# Mutating a nanobody against an RNA polymerase

The surface this nanobody covers is mostly loop: an exposed, largely hydrophobic stretch early in the target chain and the nearby C-terminal tail, bordered by charged side chains. The target is a DNA-directed RNA polymerase sequence from a viral metagenome. Nothing here comes from measurement; every structure and outcome is predicted.

Target sequence: MDLHPEVKPIFRNEVNDALKQPRITMPFFTKYEFVVLMSARAQQIAEGSKPLVSLDGLRTSDPRFLDRVVRREIEQRKLPYLIRRQLPSGLSEYWSAQELELIW

Starting nanobody: QVQLQESGGGLVQAGGSLRLSCAAAGRTSSILLIGWFRQAPGKEREFVGTMVWSRDKTYYADSVKGRFIISRDNAKNTVYLQMNSLKPEDTAVYYCAATEDEPYLYDDFQYWGQGTQVTVSS

Folding the sequences together gives this model.
């Protein structure tokens, strides 16, 4: 099995519904998944996409402003991304980003 | 390094209750998750439940959901597993486990206790 995981955001609503089977991976973001999701979403906002959460308490002058916005979107479960997790068996699990918990 | 010590195991009749304790020592400030696993003779180790260390968010295996409750002492580095409505199939060695890194598979926890036996008689 290739150790470079095929876990990244994808939009497949039909797949998500069909694959709500018992899972063998945990309902927690990996750091890799978080970094990929963060980067992709921050880029979308930088390109003009509207934040899906209130920006109250955030300062645009903060060097980490976009990171804080996206983290809030993740914590409030606003992002409709599908994350594919390839298993050792060769099968895949599909997780909505809204099902996963940040634990750090 | 984190050290974990379970206690509270024993013999109980079906339908009864038992409360396990897990004392955490060492570098406990870096723990992300702490939880419980169990292993019956001849079976693979099975996830029971976990708690996110920084907040009161718990996750349970379907086989124990609604019967087992994980809680934490407010001021202590101690986590509990309250086991209610026990069944003979709950008989196993129960392990406390903790991790400082996010697990991918259920058994990717870094630190393990030595286990405590729980036996449920019919």
């Amino acid at each position: 099995m290739d150790l470079h995981p095929e876990v990244k955001p994808i939009f497949r609503n039909e797949v998500n519904d069909a694959l709500k089977q018992p899972r063998i991976t945990m309902p927690f973001f990996t750091k890799y998944e978080f970094v990929v999701l963060m980067s992709a979403r921050a880029q979308q906002i930088a390109e003009g996409s509207k934040p899906l959460v209130s920006l109250d308490g955030l300062r645009t002058s903060d060097p980490r402003f976009l990171d804080r916005v996206v983290r809030r979107e993740i914590e409030q479960r606003k992002l409709p991304y599908l994350i594919r997790r390839q298993l050792p068996s060769g099968l895949s699990e599909y997780w909505s980003a809204q099902e996963l918990e940040l634990i750090w | 390094q984190v050290q974990l010590q379970e206690s509270g195991g024993g013999l109980v009749q079906a339908g009864g209750s038992l409360r396990l304790s897990c004392a955490a020592a060492g570098r406990t400030s870096s723990i992300l998750l702490i939880g419980w696993f169990r292993q019956a003779p001849g079976k693979e180790r099975e996830f029971v439940g976990t708690m996110v260390w920084s907040r009161d968010k718990t996750y349970y295996a379907d086989s124990v959901k609604g019967r087992f409750i994980i809680s934490r002492d407010n001021a202590k580095n101690t986590v509990y597993l309250q086991m209610n409505s026990l069944k003979p199939e709950d008989t196993a060695v129960y392990y406390c486990a903790a991790t400082e890194d996010e697990p991918y598979l259920y058994d990717d926890f870094q630190y393990w206790g030595q286990g405590t036996q729980v036996t449920v008689s019919s």

Numbering is sequential along each chain, with no antibody scheme. Each round mutates the current lead, the best nanobody so far, and mutations carry forward only where stated.

## Round 1

In CDR1, Leu32 touches target Ile103 and Trp104, and Leu33 touches target Phe28 and Ile103. Should we expect Leu32 to Trp with Leu33 to Ile to boost binding?

No, expect a decline. Trp32 keeps both partners, but Ile33 only grazes target Ile103, and binder Arg55 loses its bonds to the tail. The new shapes may shift the fit, though neither mutation is isolated.

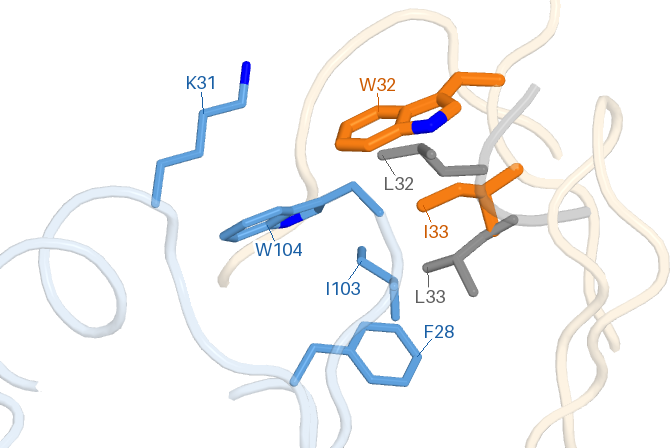
Leu32 to Trp and Leu33 to Ile near target Phe28, Ile103 and Trp104, with old side chains gray, new ones orange and target residues blue. Throughout, dashed lines are the polar contacts of just the one model drawn; the text counts only contacts that most of the models share.

## Round 2

Leu32 lies against the tail, while Phe109 in CDR3 meets target Met26. How does Leu32 to Glu with Phe109 to Leu affect binding?

Very unfavourably: predicted binding suffers greatly. No reliable pose emerges, but a charge beside hydrophobic residues and a smaller partner for Met26 could both contribute.

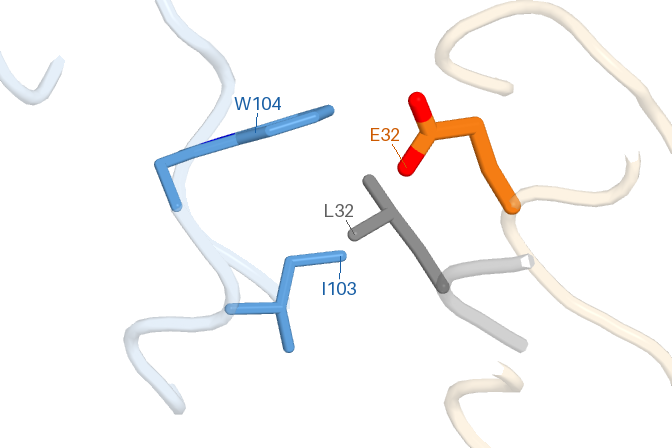
Leu32 to Glu beside target Ile103 and Trp104.

## Round 3

Leu33 rests on target Phe28 and Ile103. Does Leu33 to Arg favour binding or disfavour it?

It strongly disfavours predicted binding, and the nanobody cannot be placed with confidence. This hydrophobic patch probably cannot compensate a charged group for the water it sheds.

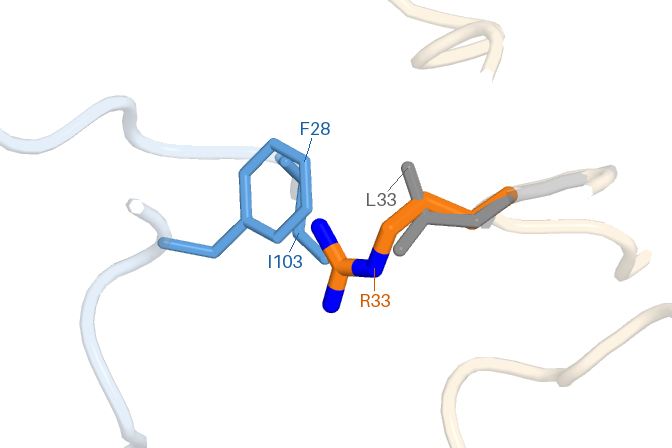
Leu33 to Arg, overlaid on the earlier pose, with target Phe28 and Ile103.

## Round 4

Leu32 contacts the tail, and Tyr106 in CDR3 spans target Ile24, Thr25 and Met26. Does Leu32 to Pro with Tyr106 to Lys strengthen the nanobody's hold?

No, computed binding stays roughly where it was. Pro32 retains only target Ile103, and Lys106 only target Met26. The contacts do not explain why these losses cost so little.

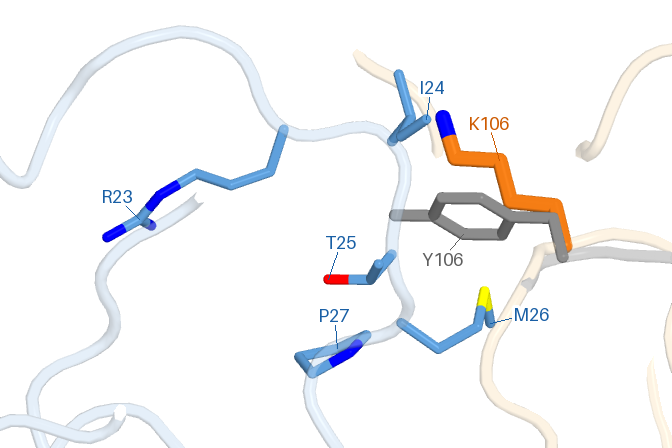
Tyr106 to Lys beside target Ile24, Thr25 and Met26.

## Round 5

Pro103 in CDR3 sits on target Met26 and Phe28, and Leu32 on the tail. Should we expect a boost from Leu32 to Ser with Pro103 to Tyr?

No, a decline is expected. The pose is uncertain; serine may offer too little hydrophobic surface, or tyrosine may crowd the loop.

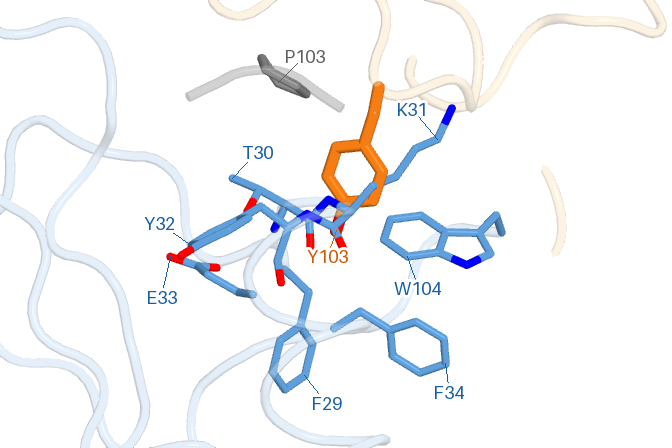
Pro103 to Tyr, overlaid on the earlier pose, near target Phe29, Thr30 and Lys31.

## Round 6

In CDR2, Arg55 forms a salt bridge with target Glu101 and a hydrogen bond to target Leu102's backbone. Tyr59 also bonds to Glu101 and covers target Pro27 and Phe28. What is the effect of Arg55 to Ile with Tyr59 to Gln?

Modelled binding suffers badly, with no dependable pose. Removing a charge pair and an aromatic ring together probably dismantles an anchor.

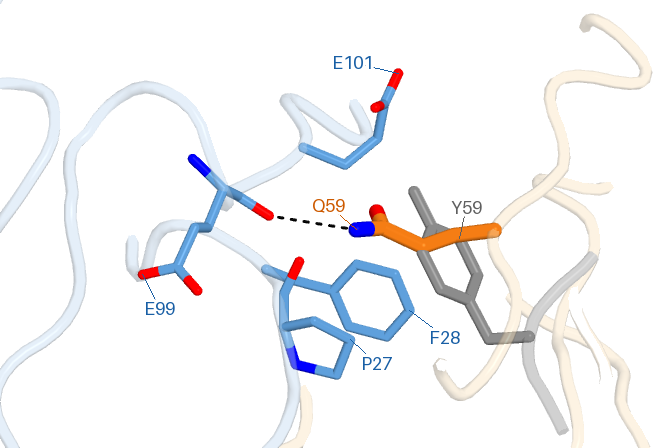
Tyr59 to Gln near target Pro27, Phe28 and Glu101.

## Round 7

In CDR3, Tyr104 touches target Thr25, Thr30 and Arg85 and shares a backbone hydrogen bond with target Met26. Leu105 touches target Ile24. Does Tyr104 to Arg with Leu105 to Tyr favour binding or disfavour it?

The pair favours predicted binding and enters the current lead. Arg104 keeps the backbone bond, touches target Leu3 and Thr25, and hydrogen-bonds to target Gln86's backbone. Tyr105 covers both Ile24 and Thr25. Either residue's added reach could explain the gain.

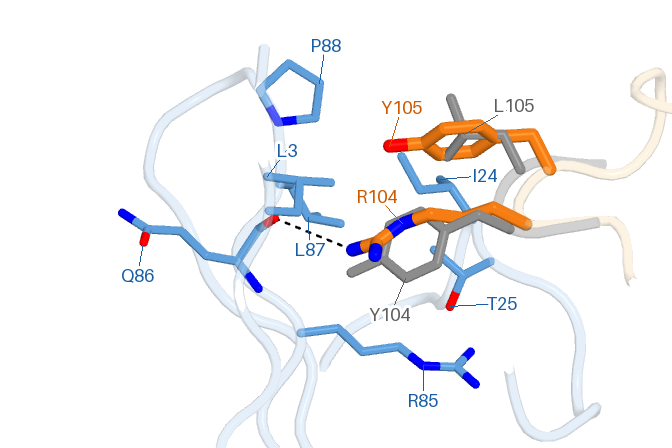
Tyr104 to Arg and Leu105 to Tyr among target Ile24, Thr25, Arg85 and Gln86.

## Round 8

Ser54 in CDR2 just brushes target Ile103, while Pro103 rests on target Met26. Does Ser54 to Arg with Pro103 to Ile strengthen the hold?

Yes, computed binding strengthens, and both mutations are kept. Arg54 reaches target Trp104, and binder Ile103 stays on Met26. Binder Val52 gains contact with target Phe28, and Arg55 a salt bridge with target Glu75. Broader coverage seems to help, though the credit cannot be divided.

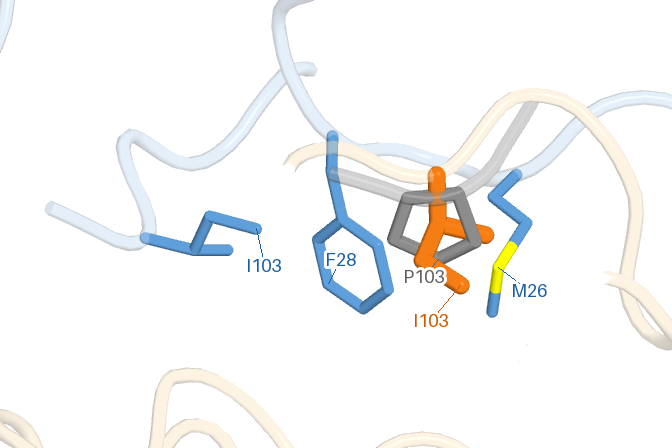
Pro103 to Ile with target Met26, Phe28 and Ile103.

## Round 9

Glu102 in CDR3 lies against target Thr30 and Lys31, hydrogen-bonding to the latter's backbone. Should we expect Glu102 to Asp to boost binding?

Yes, a boost is predicted, and Asp102 joins the current lead. Its contacts are unchanged, so the shorter acid may simply make them with less flexibility to lose. Elsewhere, binder Arg55 settles against target Leu102, and binder Arg104 against target Arg85 despite their like charges.

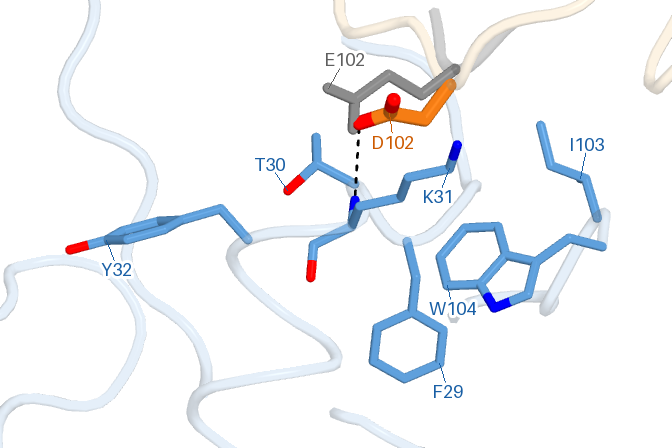
Glu102 to Asp beside target Thr30 and Lys31.

## Round 10

Binder Ile103 contacts target Met26. How does Ile103 to Gln affect binding?

Unfavourably: modelled binding suffers. Gln103 still reaches Met26, but a polar amide probably suits methionine less well than a hydrocarbon does.

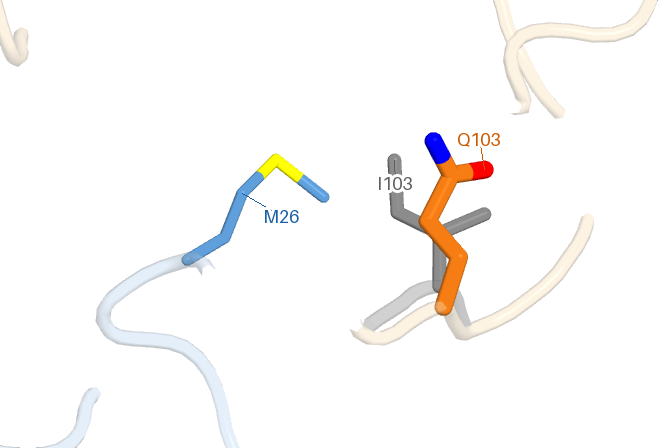
Binder Ile103 to Gln beside target Met26.

## Round 11

Arg54 touches target Trp104, while Arg104 contacts target Thr25, Met26, Arg85 and Gln86. Does Arg54 to Leu with Arg104 to Tyr favour binding or disfavour it?

Neither, the prediction suggests. Leu54 still meets Trp104, and Tyr104 trades the Gln86 bond for contact with target Thr30. Positive charge seems dispensable at both positions, unless opposing effects cancel.

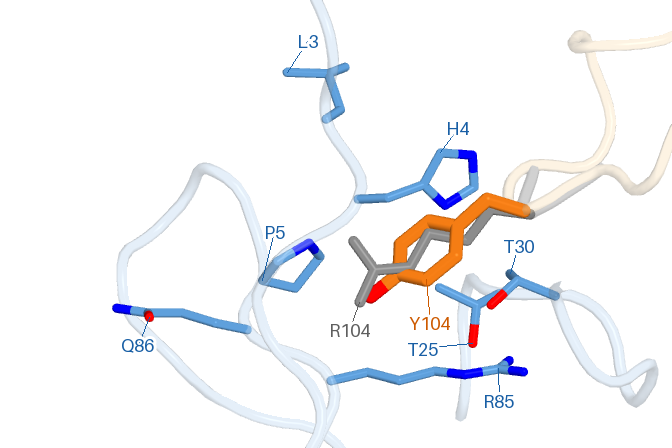
Arg104 to Tyr among target Thr25, Thr30, Arg85 and Gln86.

## Round 12

The side chain of Arg104 reaches target Thr25, Arg85 and Gln86. Does Arg104 to Asp strengthen the hold?

No, predicted binding gets weaker. Asp104 keeps only the backbone bond with target Met26. An acid could in principle pair with Arg85, but this one appears too short.

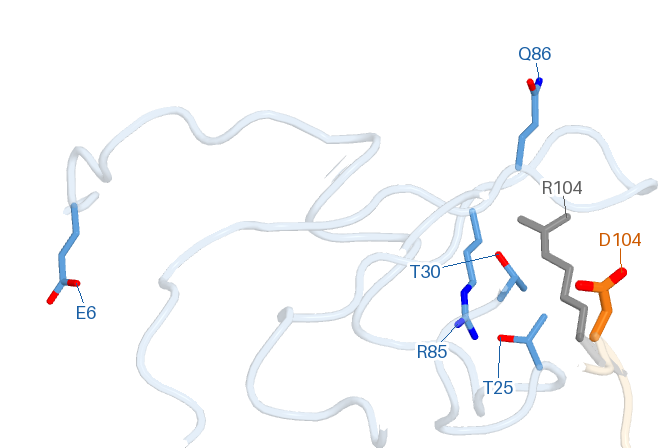
Arg104 to Asp near target Thr25, Arg85 and Gln86.

## Round 13

Leu33 touches target Phe28 and Ile103, and Arg104 stretches from target Thr25 to Arg85 and Gln86. Should we expect a boost from Leu33 to Ile with Arg104 to Thr?

No, expect a decline. Ile33 keeps both partners this time, but Thr104 loses Arg85 and Gln86, and binder Lys57 loses a salt bridge with target Glu101. Shorter reach is a plausible cause, although Ile33 may contribute.

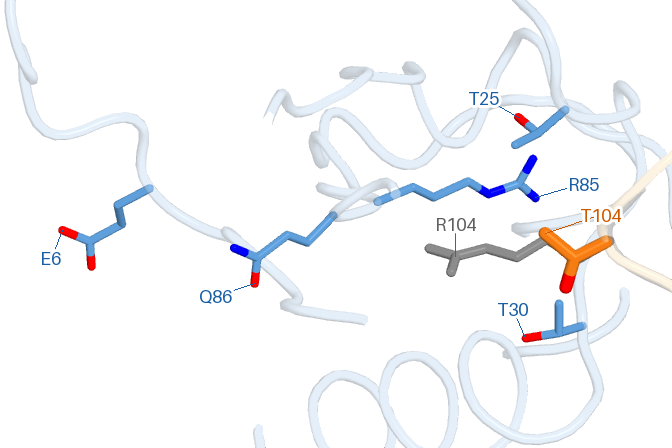
Arg104 to Thr near target Thr25, Arg85 and Gln86.

## Round 14

Leu33 and Arg104 start from those same contacts. What is the effect of Leu33 to Asn with Arg104 to Tyr?

Computed binding suffers severely. Asn33 scarcely reaches target Phe28 and Ile103, and binder Phe109 leaves target Met26. Tyr104 makes the contacts it made in round 11, so suspicion falls on the polar asparagine.

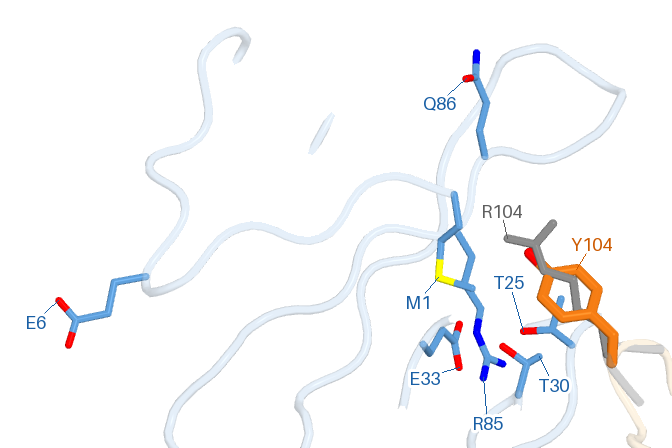
Arg104 to Tyr with target Thr25, Thr30 and Arg85.

## Round 15

In CDR3, Asp101 grazes target Ile103, and Tyr106 covers target Ile24 and Met26. Does Asp101 to Leu with Tyr106 to Met favour binding or disfavour it?

The pair disfavours it in the model. Leu101 remains peripheral, Met106 only skims Met26, and binder Phe109 loses that partner. Looser packing around Met26 may be responsible.

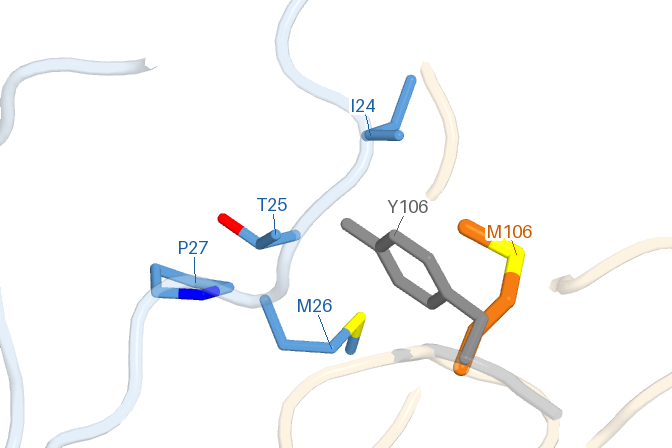
Tyr106 to Met beside target Ile24, Thr25 and Met26.

## Round 16

Asp102 touches target Thr30 and Lys31 and bonds to the latter's backbone. Does Asp102 to Asn strengthen the hold?

No, modelled binding weakens. Asn102 keeps those contacts and even adds a hydrogen bond to target Phe29's backbone. Since the shapes are similar, the negative charge near Lys31 probably matters.

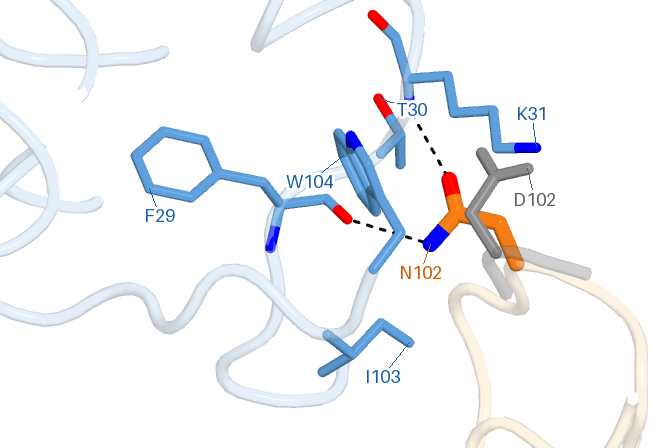
Asp102 to Asn beside target Phe29, Thr30 and Lys31.

## Round 17

Leu33 sits on target Phe28 and Ile103, and Tyr105 on target Ile24 and Thr25. Should we expect a boost from Leu33 to Glu with Tyr105 to Phe?

No, expect a steep decline. Without a trustworthy pose the cause is uncertain, but charge on the hydrophobic patch is likelier than the missing hydroxyl.

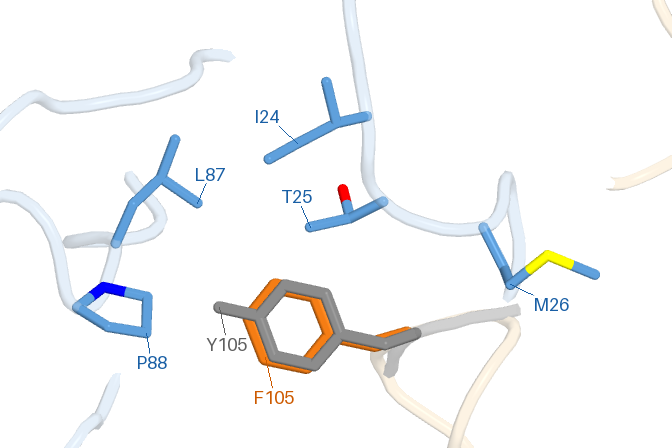
Tyr105 to Phe near target Ile24, Thr25 and Pro88.

## Round 18

Tyr105 lies across target Ile24 and Thr25. How does Tyr105 to Asp affect binding?

Neutrally: predicted binding is essentially unaltered. Asp105 only brushes target Thr25 and Met26, while binder Arg104 and Tyr106 pick up target Thr30 and Thr25 respectively, perhaps compensating.

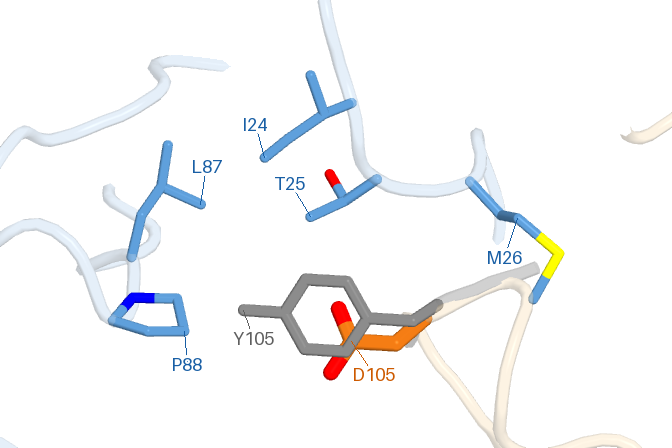
Tyr105 to Asp near target Ile24, Thr25 and Met26.

## Round 19

Leu32 touches target Ile103 and Trp104, and Tyr106 touches target Ile24 and Met26. Does Leu32 to Val with Tyr106 to Phe favour binding or disfavour it?

The pair strongly disfavours computed binding. Val32 loses Trp104, Phe106 hardly meets its partners, and binder Phe109 leaves Met26. That last loss may matter, but the contacts do not fully explain the contrast with the bolder mutations of round 4.

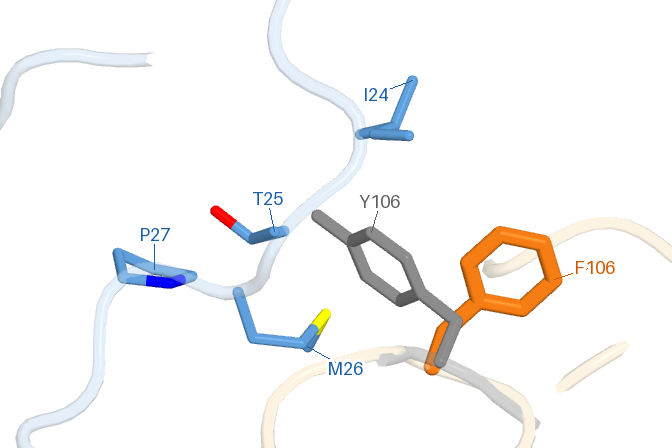
Tyr106 to Phe beside target Ile24, Thr25 and Met26.

## What this target wants

The best design comes from round 9 and is predicted to bind far better than the start, with a confidently modelled interface. It carries Ser54 to Arg, Glu102 to Asp, Pro103 to Ile, Tyr104 to Arg and Leu105 to Tyr.

Final nanobody: QVQLQESGGGLVQAGGSLRLSCAAAGRTSSILLIGWFRQAPGKEREFVGTMVWRRDKTYYADSVKGRFIISRDNAKNTVYLQMNSLKPEDTAVYYCAATEDDIRYYDDFQYWGQGTQVTVSS

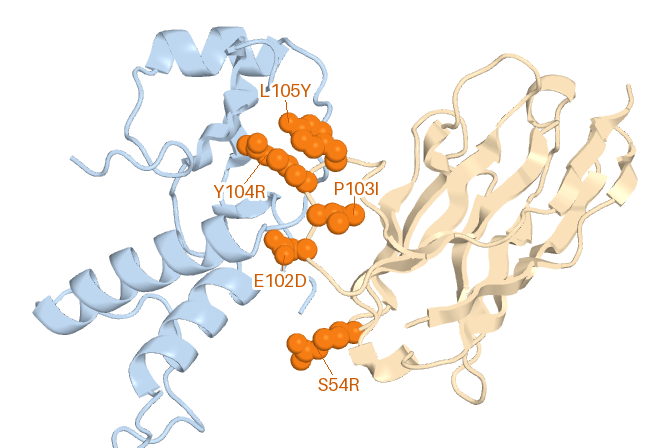
The final complex, with the target pale blue, the nanobody pale orange and side chains that differ from the start as orange spheres.

The predictions favour hydrophobic cover for target Met26, Phe28 and Ile103. Binder Leu33 and Val52 bridge the latter two, while binder Ile103, Tyr106 and Phe109 surround Met26. At the edges, they favour a short acid at binder position 102 near target Lys31, and a long or aromatic side chain at position 104, whose backbone pairs with Met26. Binder Arg55 and Tyr59, tested only together, appear worth keeping around target Glu101. Binder position 105 looks tolerant, and position 54 can reach target Trp104 with arginine or leucine.

The predictions argue against charged or polar residues at binder position 33, glutamine at 103, a neutral amide at 102, short side chains at 104, and mutations that draw Phe109 away from target Met26.